# Fitting a nanobody to an OB-fold domain

A tyrosine sits in one loop of the target, a ChsH2 C-terminal OB-fold domain-containing protein from Pseudomonadota. Its aromatic ring stands out in a site rich in glycines and charged side chains. The binder is a nanobody, a single antibody domain with three variable loops, CDR1 to CDR3. Every structure and effect on binding here is a structure prediction model's presumably sensible guess, and none has been measured.

The target sequence: MIEKPDYPQPFEDEDNAAFLAGWREGKLLLQRSREGGPAFFYPRPICPYTGSTDLIWTEASGRGEIVSFSLITRPNHPSFNEEVPIILAEIALEEGASLLGRVITADPAAVKSKAKVETLPLPEAARYPLPTFRIA

The starting nanobody: QLQLVESGGGLVQPGGSLRLSCEASGFTFSSYNFYWYRQAPGKQRELVAFISRLGYTDYADSVKGRFTISRDNAKNTVYLQMNSLRPEDTAIYYCAKDFHRRGSEEPYWGKGTPVTVSS

This is the structural model for those sequences.
Amino acid sequence: MIEKPDYPQPFEDEDNAAFLAGWREGKLLLQRSREGGPAFFYPRPICPYTGSTDLIWTEASGRGEIVSFSLITRPNHPSFNEEVPIILAEIALEEGASLLGRVITADPAAVKSKAKVETLPLPEAARYPLPTFRIA
Amino acid sequence: QLQLVESGGGLVQPGGSLRLSCEASGFTFSSYNFYWYRQAPGKQRELVAFISRLGYTDYADSVKGRFTISRDNAKNTVYLQMNSLRPEDTAIYYCAKDFHRRGSEEPYWGKGTPVTVSS
């Protein structure tokens, strides 16, 4: 049994339900038009590239690099108090989409712009309610 | 000030080749994904090719194997190498910069460069 902090949970809606369910299975899901085109992130009902509303969910590789990051030493929720500093990074994925993600590392010096990252595998991923990364 | 200036279009016979260029001026070319779109008269704009900031590429099925998108971060330039051109490739080709992660910026593209494939 993996013990996990009482993290704040993301609000689930019809736009993000598949994304959240996928992460519970250790998958990073992105959207794209069924007719083709690049994958995108930030769950939404219309493809920004094609204008299509016929969207599908596809599994991303989970690999990317850090664009920028912040160290959060005064988090707004007590579940993080024993884990500060929290590393929150903008991650550019191989597929072209970007997202904010937490980075978990024992070596803070490895956290820098252009550092390669990958999503945590199960069972470690199950601790976190949203896609979470490690230095690759 | 972000600018995208397309060039390299022209008239070419079927089976010919063209190389389109898109010179970008702006603060952080390497931070963005880029696309080529095309629009033929009376038709909707069509995505042709995509290149991510990490070099991942994707193509419309109609151009796979014939077109190659590339980028040169040192020259702030995106290219579209178009080989084995067909009359149905006739269109105005637009270079576009991706929007930010949250979609708070609109895509930006220029006036395009015309390509005519005709015998």
């Amino acid at each position: 049994m993996i013990e996990k902090p009482d993290y704040p949970q993301p609000f689930e809606d019809e736009d993000n339900a598949a994304f959240l369910a996928g992460w519970r299975e250790g998958k990073l899901l992105l959207q794209r038009s069924r007719e083709g085109g690049p994958a995108f992130f930030y769950p939404r009902p219309i493809c920004p590239y094609t204008g299509s509303t016929d969207l599908i969910w596809t599994e991303a590789s989970g690999r990317g690099e850090i664009v920028s990051f912040s160290l959060i030493t005064r988090p707004n929720h007590p579940s993080f108090n024993e884990e500060v500093p929290i590393i929150l990074a903008e991650i550019a994925l191989e597929e072209g989409a970007s997202l904010l993600g937490r980075v978990i590392t024992a070596d803070p010096a490895a956290v820098k712009s252009k550092a390669k990252v990958e999503t945590l595998p199960l069972p470690e991923a199950a601790r976190y309610p949203l896609p979470t990364f490690r230095i690759a | 000030q972000l600018q995208l200036v397309e060039s390299g279009g022209g008239l070419v016979q079927p089976g010919g080749s063209l190389r389109l260029s898109c010179e970008a001026s702006g603060f952080t070319f390497s931070s963005y994904n880029f696309y080529w779109y095309r629009q033929a008269p009376g038709k909707q704009r069509e995505l042709v090719a995509f290149i991510s900031r990490l070099g991942y590429t994707d193509y419309a099925d109609s151009v796979k194997g014939r077109f190659t998108i590339s980028r040169d971060n040192a020259k702030n330039t995106v290219y579209l190498q178009m080989n084995s051109l067909r009359p149905e490739d006739t269109a105005i080709y637009y270079c576009a910069k991706d929007f930010h992660r949250r979609g708070s910026e609109e895509p930006y593209w220029g006036k395009g460069t015309p390509v005519t494939v005709s015998s």

Residues are numbered sequentially along each chain, without an antibody numbering scheme. Every swap is made in the nanobody, and each mutant is compared with the template, the best design so far. The first template is the starting nanobody, which has no reliable predicted position on the target.

## CDR2 and its surroundings

What does Leu54Met do in CDR2? The mutant is superior by the score and becomes the template. The nanobody now takes a definite position, with its Met54 against the target's Gly64, Glu65 and Glu94. A flexible, unbranched side chain may settle more easily than leucine between the glycine and the glutamates' carbon stems, at least in this background.

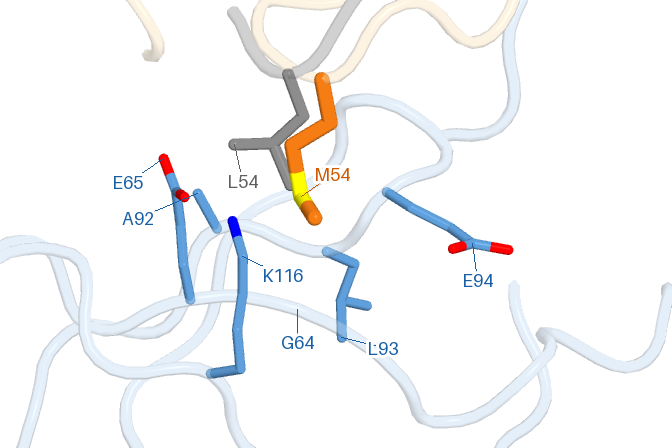
Leu54Met, with the old side chain in gray, the new one in orange, and target residues including Gly64, Glu65 and Glu94 in blue. These views use one predicted model apiece and draw its polar contacts as dashes; the text follows the consensus of the predictions, so the two can differ.

How does Met54Trp/Tyr59Asn compare? It is far inferior by the score, and no dependable complex emerges. Tryptophan may be too bulky for methionine's place, but the binder also gives up Tyr59, which grazes the target's Gly36 and Gly37, so either swap could be responsible.

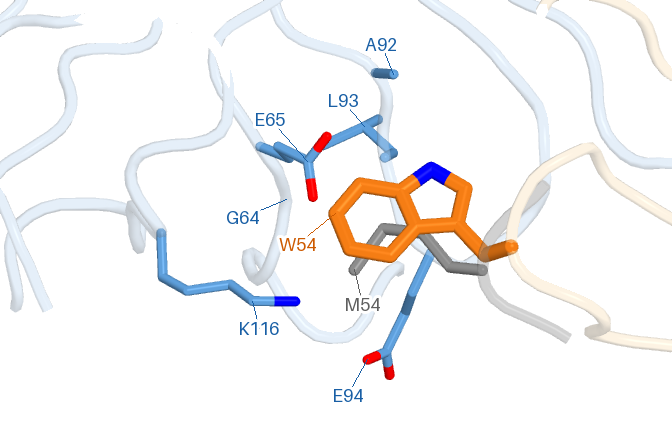
Met54Trp beside the target's Gly64, Glu65 and Glu94.

What about Phe50Ile/Arg102Lys? By the score this pair is inferior. The binder's Phe50 lies against the target's Pro38 and Gly96, whereas isoleucine reaches only the proline. The binder's Tyr35 also trades the target's Tyr49 for Pro38. Neither residue at 102 has a lasting contact, so the lost ring is a plausible cause, though it is not tested alone.

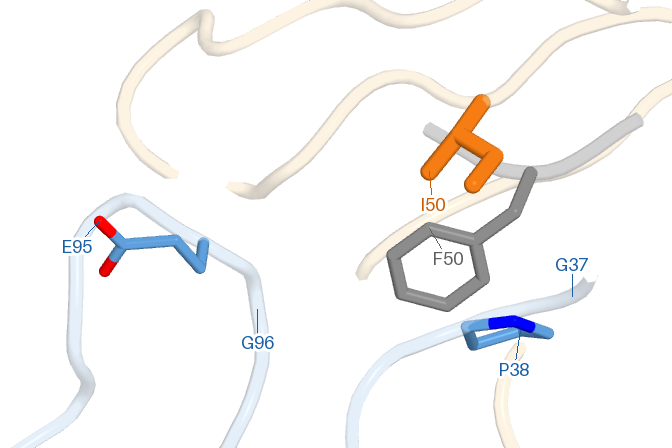
Phe50Ile near the target's Pro38, Glu95 and Gly96.

Where does Ser31Asp/Asp58Glu lead? It gives a mutant superior by the score, and both swaps enter the template. The binder's Asp31 just reaches the target's Lys114, where serine had no steady partner. Its Glu58 keeps aspartate's salt bridge to the target's Arg32 and its packing against Gly37 and Pro38, while its Met54 gains the target's Lys116. Both acids face positive charges, which may help, but their contributions cannot be separated.

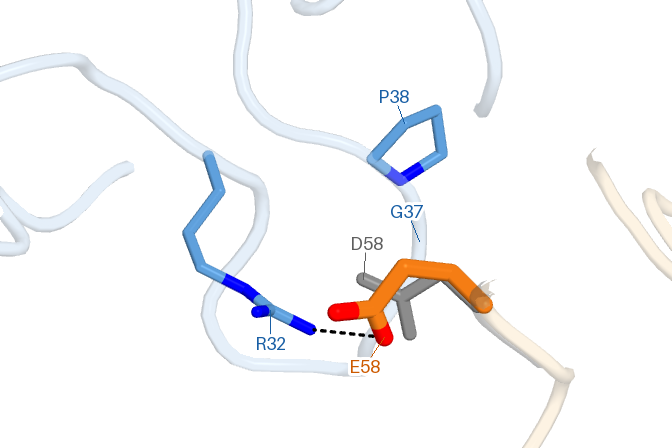
Asp58Glu with the target's Arg32, Gly37 and Pro38.

## The three CDRs along the target's strands

What follows from Arg102Ile/Glu105Gly in CDR3? The score is about level, so the template stays. The binder's Arg102 only brushes the target's Leu100, while isoleucine rests on Val67 and Glu90 of the target. Position 105 has no regular contact either way. New hydrogen bonds to the target's backbone appear elsewhere, a reminder that extra contacts need not improve a design.

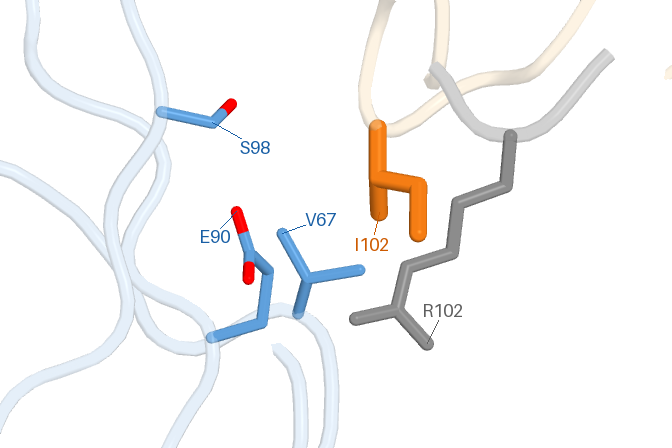
Arg102Ile by the target's Val67, Glu90 and Ser98, with the old binder laid onto the new pose.

How does the nanobody respond to Tyr56Arg/Arg101Tyr? It becomes far inferior by the score and can no longer be placed with confidence. In the template, its Tyr56 lies across the target's Glu94 and Glu95, and its Arg101 skims the target's Glu90. Arginine might seem a natural partner for two glutamates, but a flat ring may suit their shape better. The swap at 101 leaves that inference open.

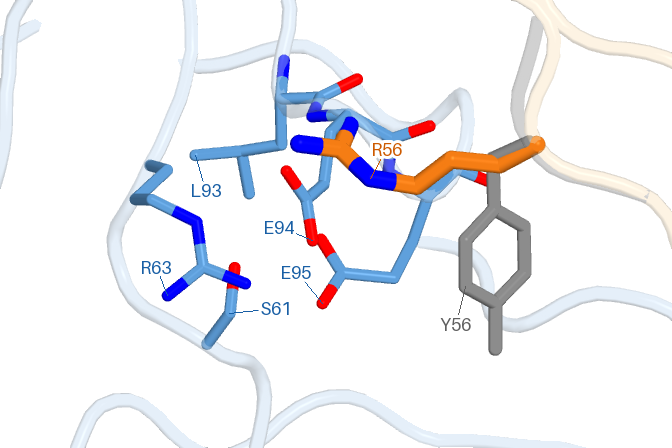
Tyr56Arg near the target's Arg63, Glu94 and Glu95, with the mutant laid onto the template's pose.

And with a different companion, as Arg53Leu/Tyr56Arg? Again the mutant is far inferior by the score, with no trustworthy placement. Besides the ring at 56, the binder loses Arg53, which forms a salt bridge with the target's Glu65 and touches Ala92. Leucine would relieve the like-charge approach to the target's Lys114, but any such benefit is apparently outweighed.

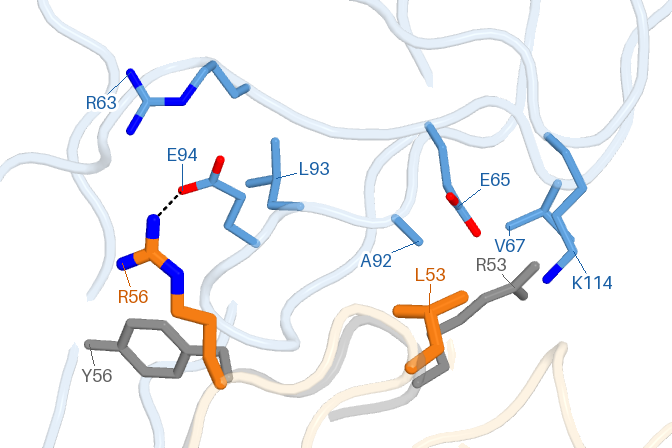
Arg53Leu/Tyr56Arg among the target's Glu65, Ala92, Glu94 and Lys114.

What happens in CDR1 with Ser30Lys/Asn33Tyr? The result is far inferior by the score, and its docking is uncertain. The binder's Ser30 lightly touches the target's Lys114, so a lysine there could be repelled. Its Asn33 hydrogen-bonds to the backbone of the target's Gly96, a close approach that tyrosine may be too large to reproduce.

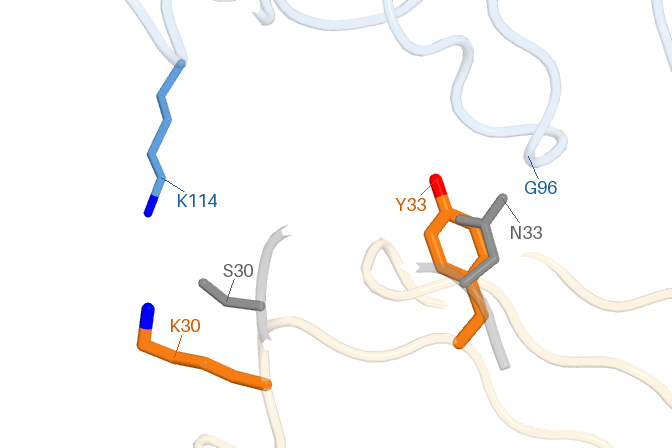
Ser30Lys/Asn33Tyr with the target's Gly96 and Lys114.

What does Arg102Ile do alone? It roughly ties with the template by the score and is not kept. In place of arginine's glancing contact, isoleucine packs against the target's Tyr42, Glu90, Ser98, Leu99 and Leu100, and its backbone hydrogen-bonds to Glu90. These contacts do not explain the unchanged result.

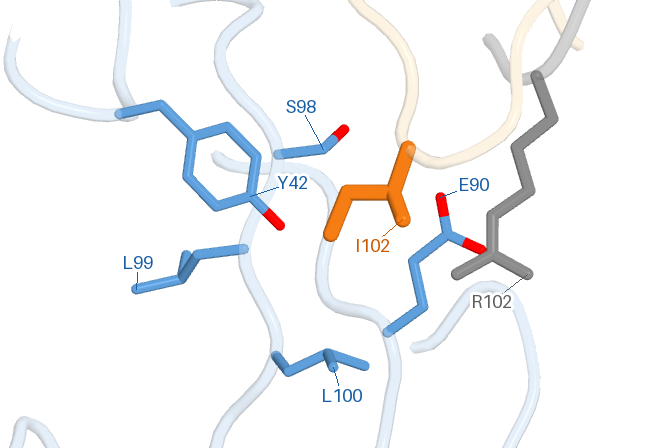
Arg102Ile among the target's Tyr42, Glu90, Ser98, Leu99 and Leu100, with the old binder laid onto the new pose.

How about Arg102Ile/Pro107Leu? This mutant is superior by the score, and both swaps carry forward. The binder's Ile102 sits on the target's Val67, Glu90 and Ser98. Its Tyr37, Tyr59 and Asp61 gain hydrogen bonds to the target's backbone at Tyr49, Gly37 and Glu35, respectively, although the same bonds brought no gain with Arg102Ile/Glu105Gly. Since Arg102Ile alone is neutral, Pro107Leu appears to make the difference in this pairing. Neither residue at 107 holds a target contact, so removing proline's backbone restraint may act through the shape of CDR3.

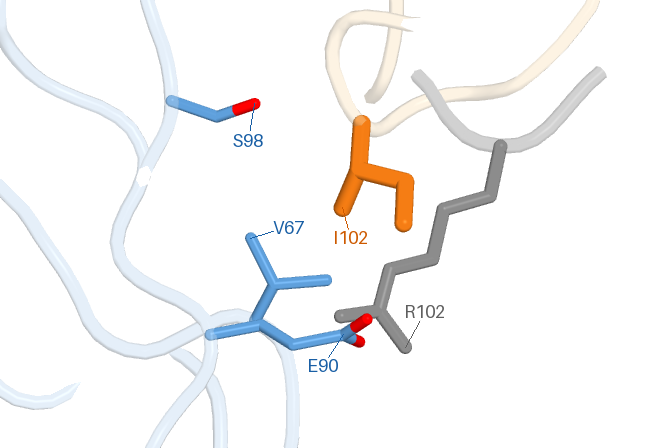
Arg102Ile against the target's Val67, Glu90 and Ser98, with the old binder laid onto the new pose.

## The patch around the target's Glu65 and Glu94

What is the effect of Phe34Met/Met54Leu? The score marks it as inferior. Leucine at 54 keeps the target's Glu65 and Glu94 but loses Gly64, consistent with methionine's earlier advantage. Position 34 has no stable contact with the target, though replacing its ring could disturb the nanobody's own packing.

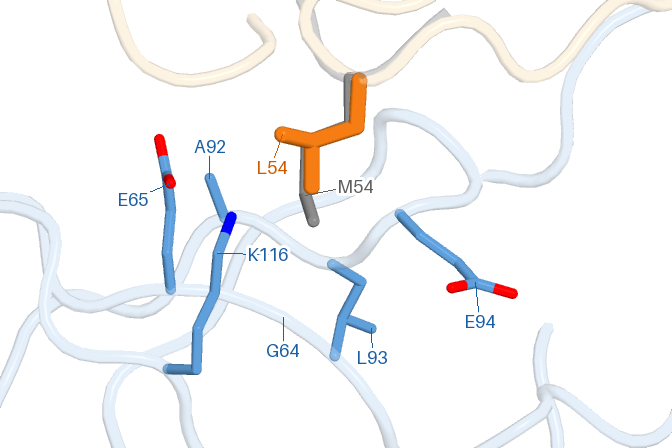
Met54Leu beside the target's Gly64, Glu65 and Glu94.

How does Tyr35Met/Met54Asn fare? It too is inferior by the score. Methionine at 35 still meets the target's Tyr49, but asparagine at 54 retains only a faint touch on the target's Glu94. A salt bridge that the template now makes from its Asp31 to the target's Lys114 also disappears. A short polar side chain probably fills position 54 poorly, although the swap at 35 may share the cost.

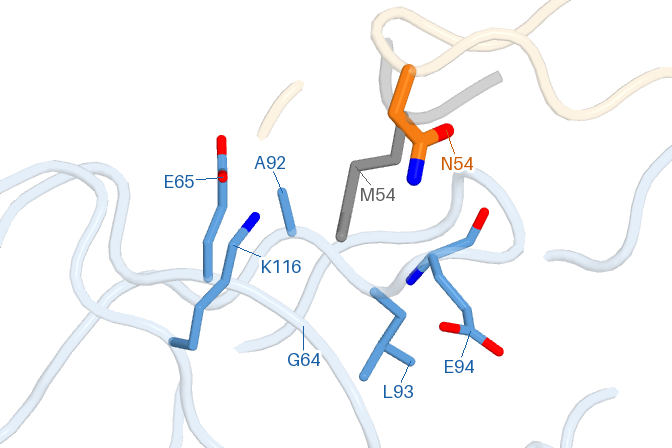
Met54Asn near the target's Gly64, Glu65 and Glu94.

## The target's backbone and its Tyr49 loop

What comes of Ser52Asn/Ile102Asn/Glu105Ile? The mutant is far inferior by the score and lacks a convincing bound position. In the template, Ser52 hydrogen-bonds to the backbone of the target's Glu94, and the binder's Ile102 supplies nonpolar packing. Its Glu105 now pairs with the target's Arg44 and leans on Pro48. All three interactions are put at risk, so no single swap can be blamed.

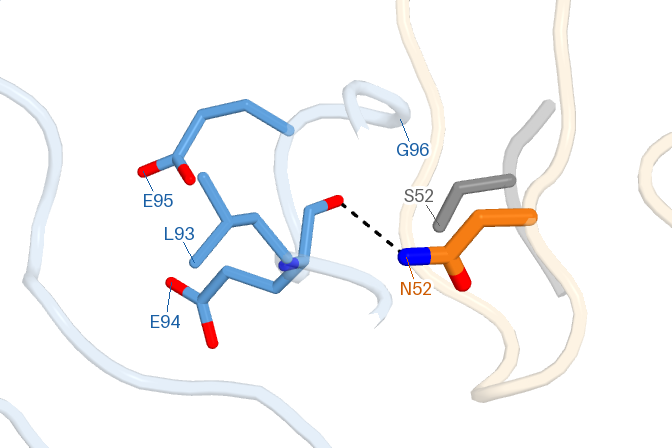
Ser52Asn alongside the target's Leu93, Glu94, Glu95 and Gly96.

Where does Asn33His/Phe50Asp/Glu105Trp land? By the score it is far inferior, and the predicted complex is unreliable. The binder's Asn33 and Phe50 both meet the target's Gly96, and aspartate at 50 would replace a ring with a negative charge near the target's Glu95. Tryptophan at 105 also cannot form the salt bridge. Any of these could contribute.

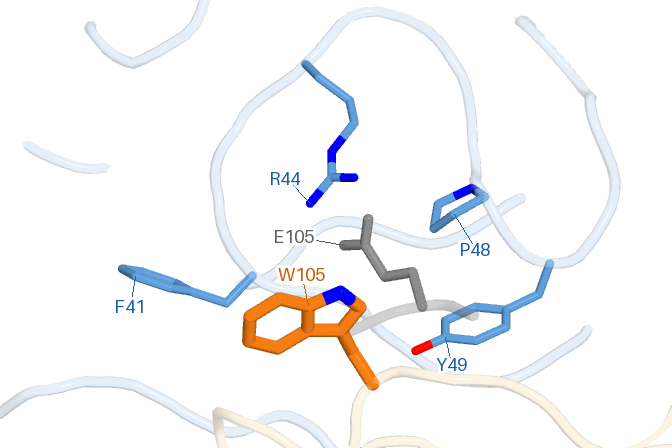
Glu105Trp near the target's Arg44, Pro48 and Tyr49, with the mutant laid onto the template's pose.

What of Ser52His/Tyr59Asn/Glu105Tyr? This combination is also far inferior by the score, with no settled position. The binder's Tyr59 bonds to the target's Gly37 backbone to backbone, which asparagine could in principle preserve. Histidine may crowd the spot where serine meets the target's backbone, and tyrosine removes the charge at 105, but the effects are entangled.

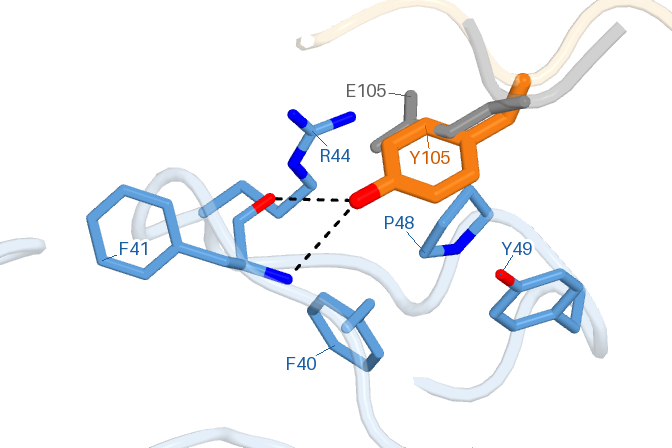
Glu105Tyr by the target's Phe41, Arg44, Pro48 and Tyr49.

How does Asn33Tyr/Ile102Met turn out? It proves far inferior by the score and yields no credible arrangement. Methionine keeps position 102 nonpolar, whereas tyrosine removes the amide that bonds to the target's Gly96. Every mutant that enlarges the binder's Asn33 fares this way, which casts suspicion on that change, though it always has company.

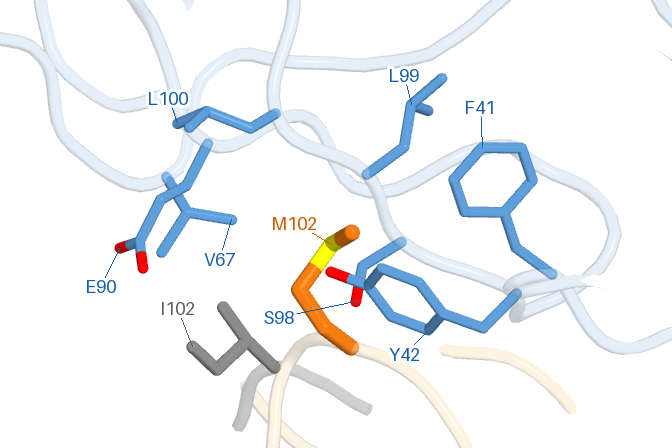
Ile102Met near the target's Val67, Glu90 and Ser98, with the mutant laid onto the template's pose.

What does Glu105Gly do by itself? The score hardly moves, and the template is retained. Glycine gives up the salt bridge to the target's Arg44 and only grazes Pro48 and Tyr49, while the binder's Phe50 gains the target's Glu95. The bridge seems dispensable, perhaps because water competes well for both charges.

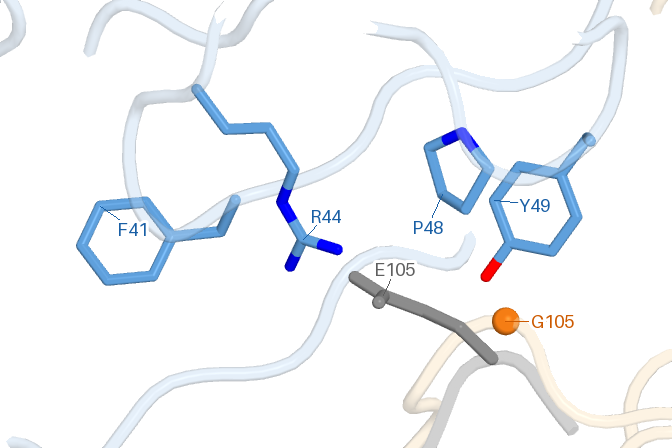
Glu105Gly beside the target's Arg44, Pro48 and Tyr49.

And what does Met54Leu/His100Gly/Glu105Gly bring? The mutant is superior by the score and becomes the template. Leucine again loses the target's Gly64, glycine at 105 again drops the salt bridge, and position 100 has no persistent contact before or after. The binder's Tyr35 gains a hydrogen bond to the target's Tyr49. Its Ile102 leaves the target's Val67 and Glu90, and takes over from the binder's Gly103 a backbone hydrogen bond to the target's Ser98. Two glycines may let CDR3 settle differently, but His100Gly is never tested alone.

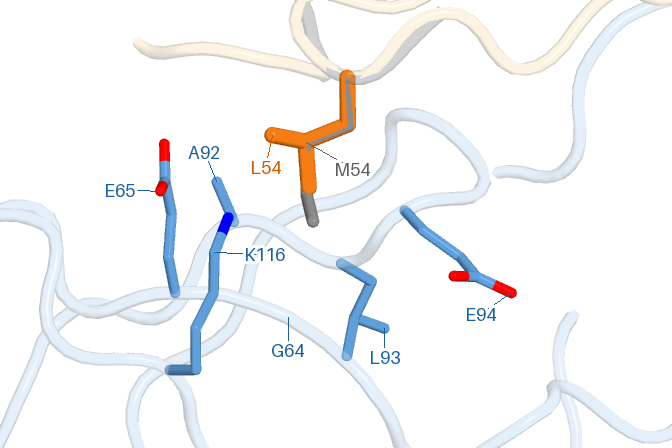
Met54Leu with the target's Gly64, Glu65 and Glu94.

## The whole interface

This last mutant is the best overall, far superior to the start by the score and with a confidently predicted interface. It carries Ser31Asp/Asp58Glu/His100Gly/Arg102Ile/Glu105Gly/Pro107Leu, and position 54 is back to leucine.

The final nanobody: QLQLVESGGGLVQPGGSLRLSCEASGFTFSDYNFYWYRQAPGKQRELVAFISRLGYTEYADSVKGRFTISRDNAKNTVYLQMNSLRPEDTAIYYCAKDFGRIGSGELYWGKGTPVTVSS

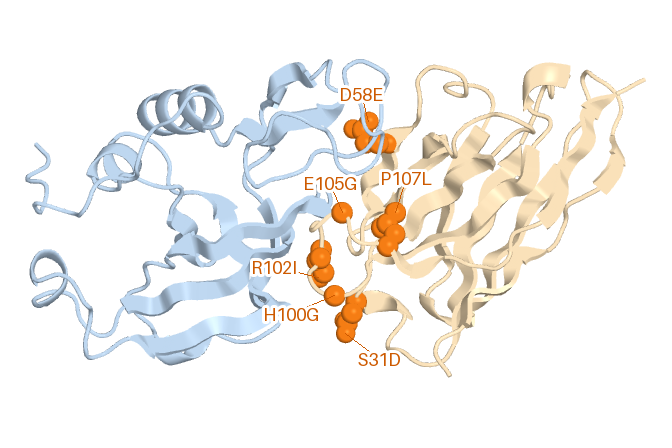
The final complex, with the target in pale blue, the binder in pale orange, and side chains that differ from the start as orange spheres.

The predictions favor a binder whose CDR2 carries much of the interface. Its aromatic Phe50 and Tyr56 cover the target's Pro38 and the stretch from Glu94 to Gly96, while small polar side chains at 52 and at 33 in CDR1 bond to that stretch's backbone. Position 54 suits a medium nonpolar residue: methionine wins the only isolated comparison, but leucine serves in the best design. The binder's Asp31, Arg53 and Glu58 complement the target's Lys114, Glu65 and Arg32.

The target's Tyr49 is held by the binder's Tyr35, Tyr37 and Gly103, and the binder's Tyr59 and Asp61 add backbone bonds to another target loop. In CDR3, the predictions favor isoleucine at 102 together with leucine at 107, and accommodate glycines at 100 and 105.

They disfavor designs that enlarge 33 or 52, remove the ring at 50 or 56, or put tryptophan or asparagine at 54, although each of these warnings rests on swaps made in combination.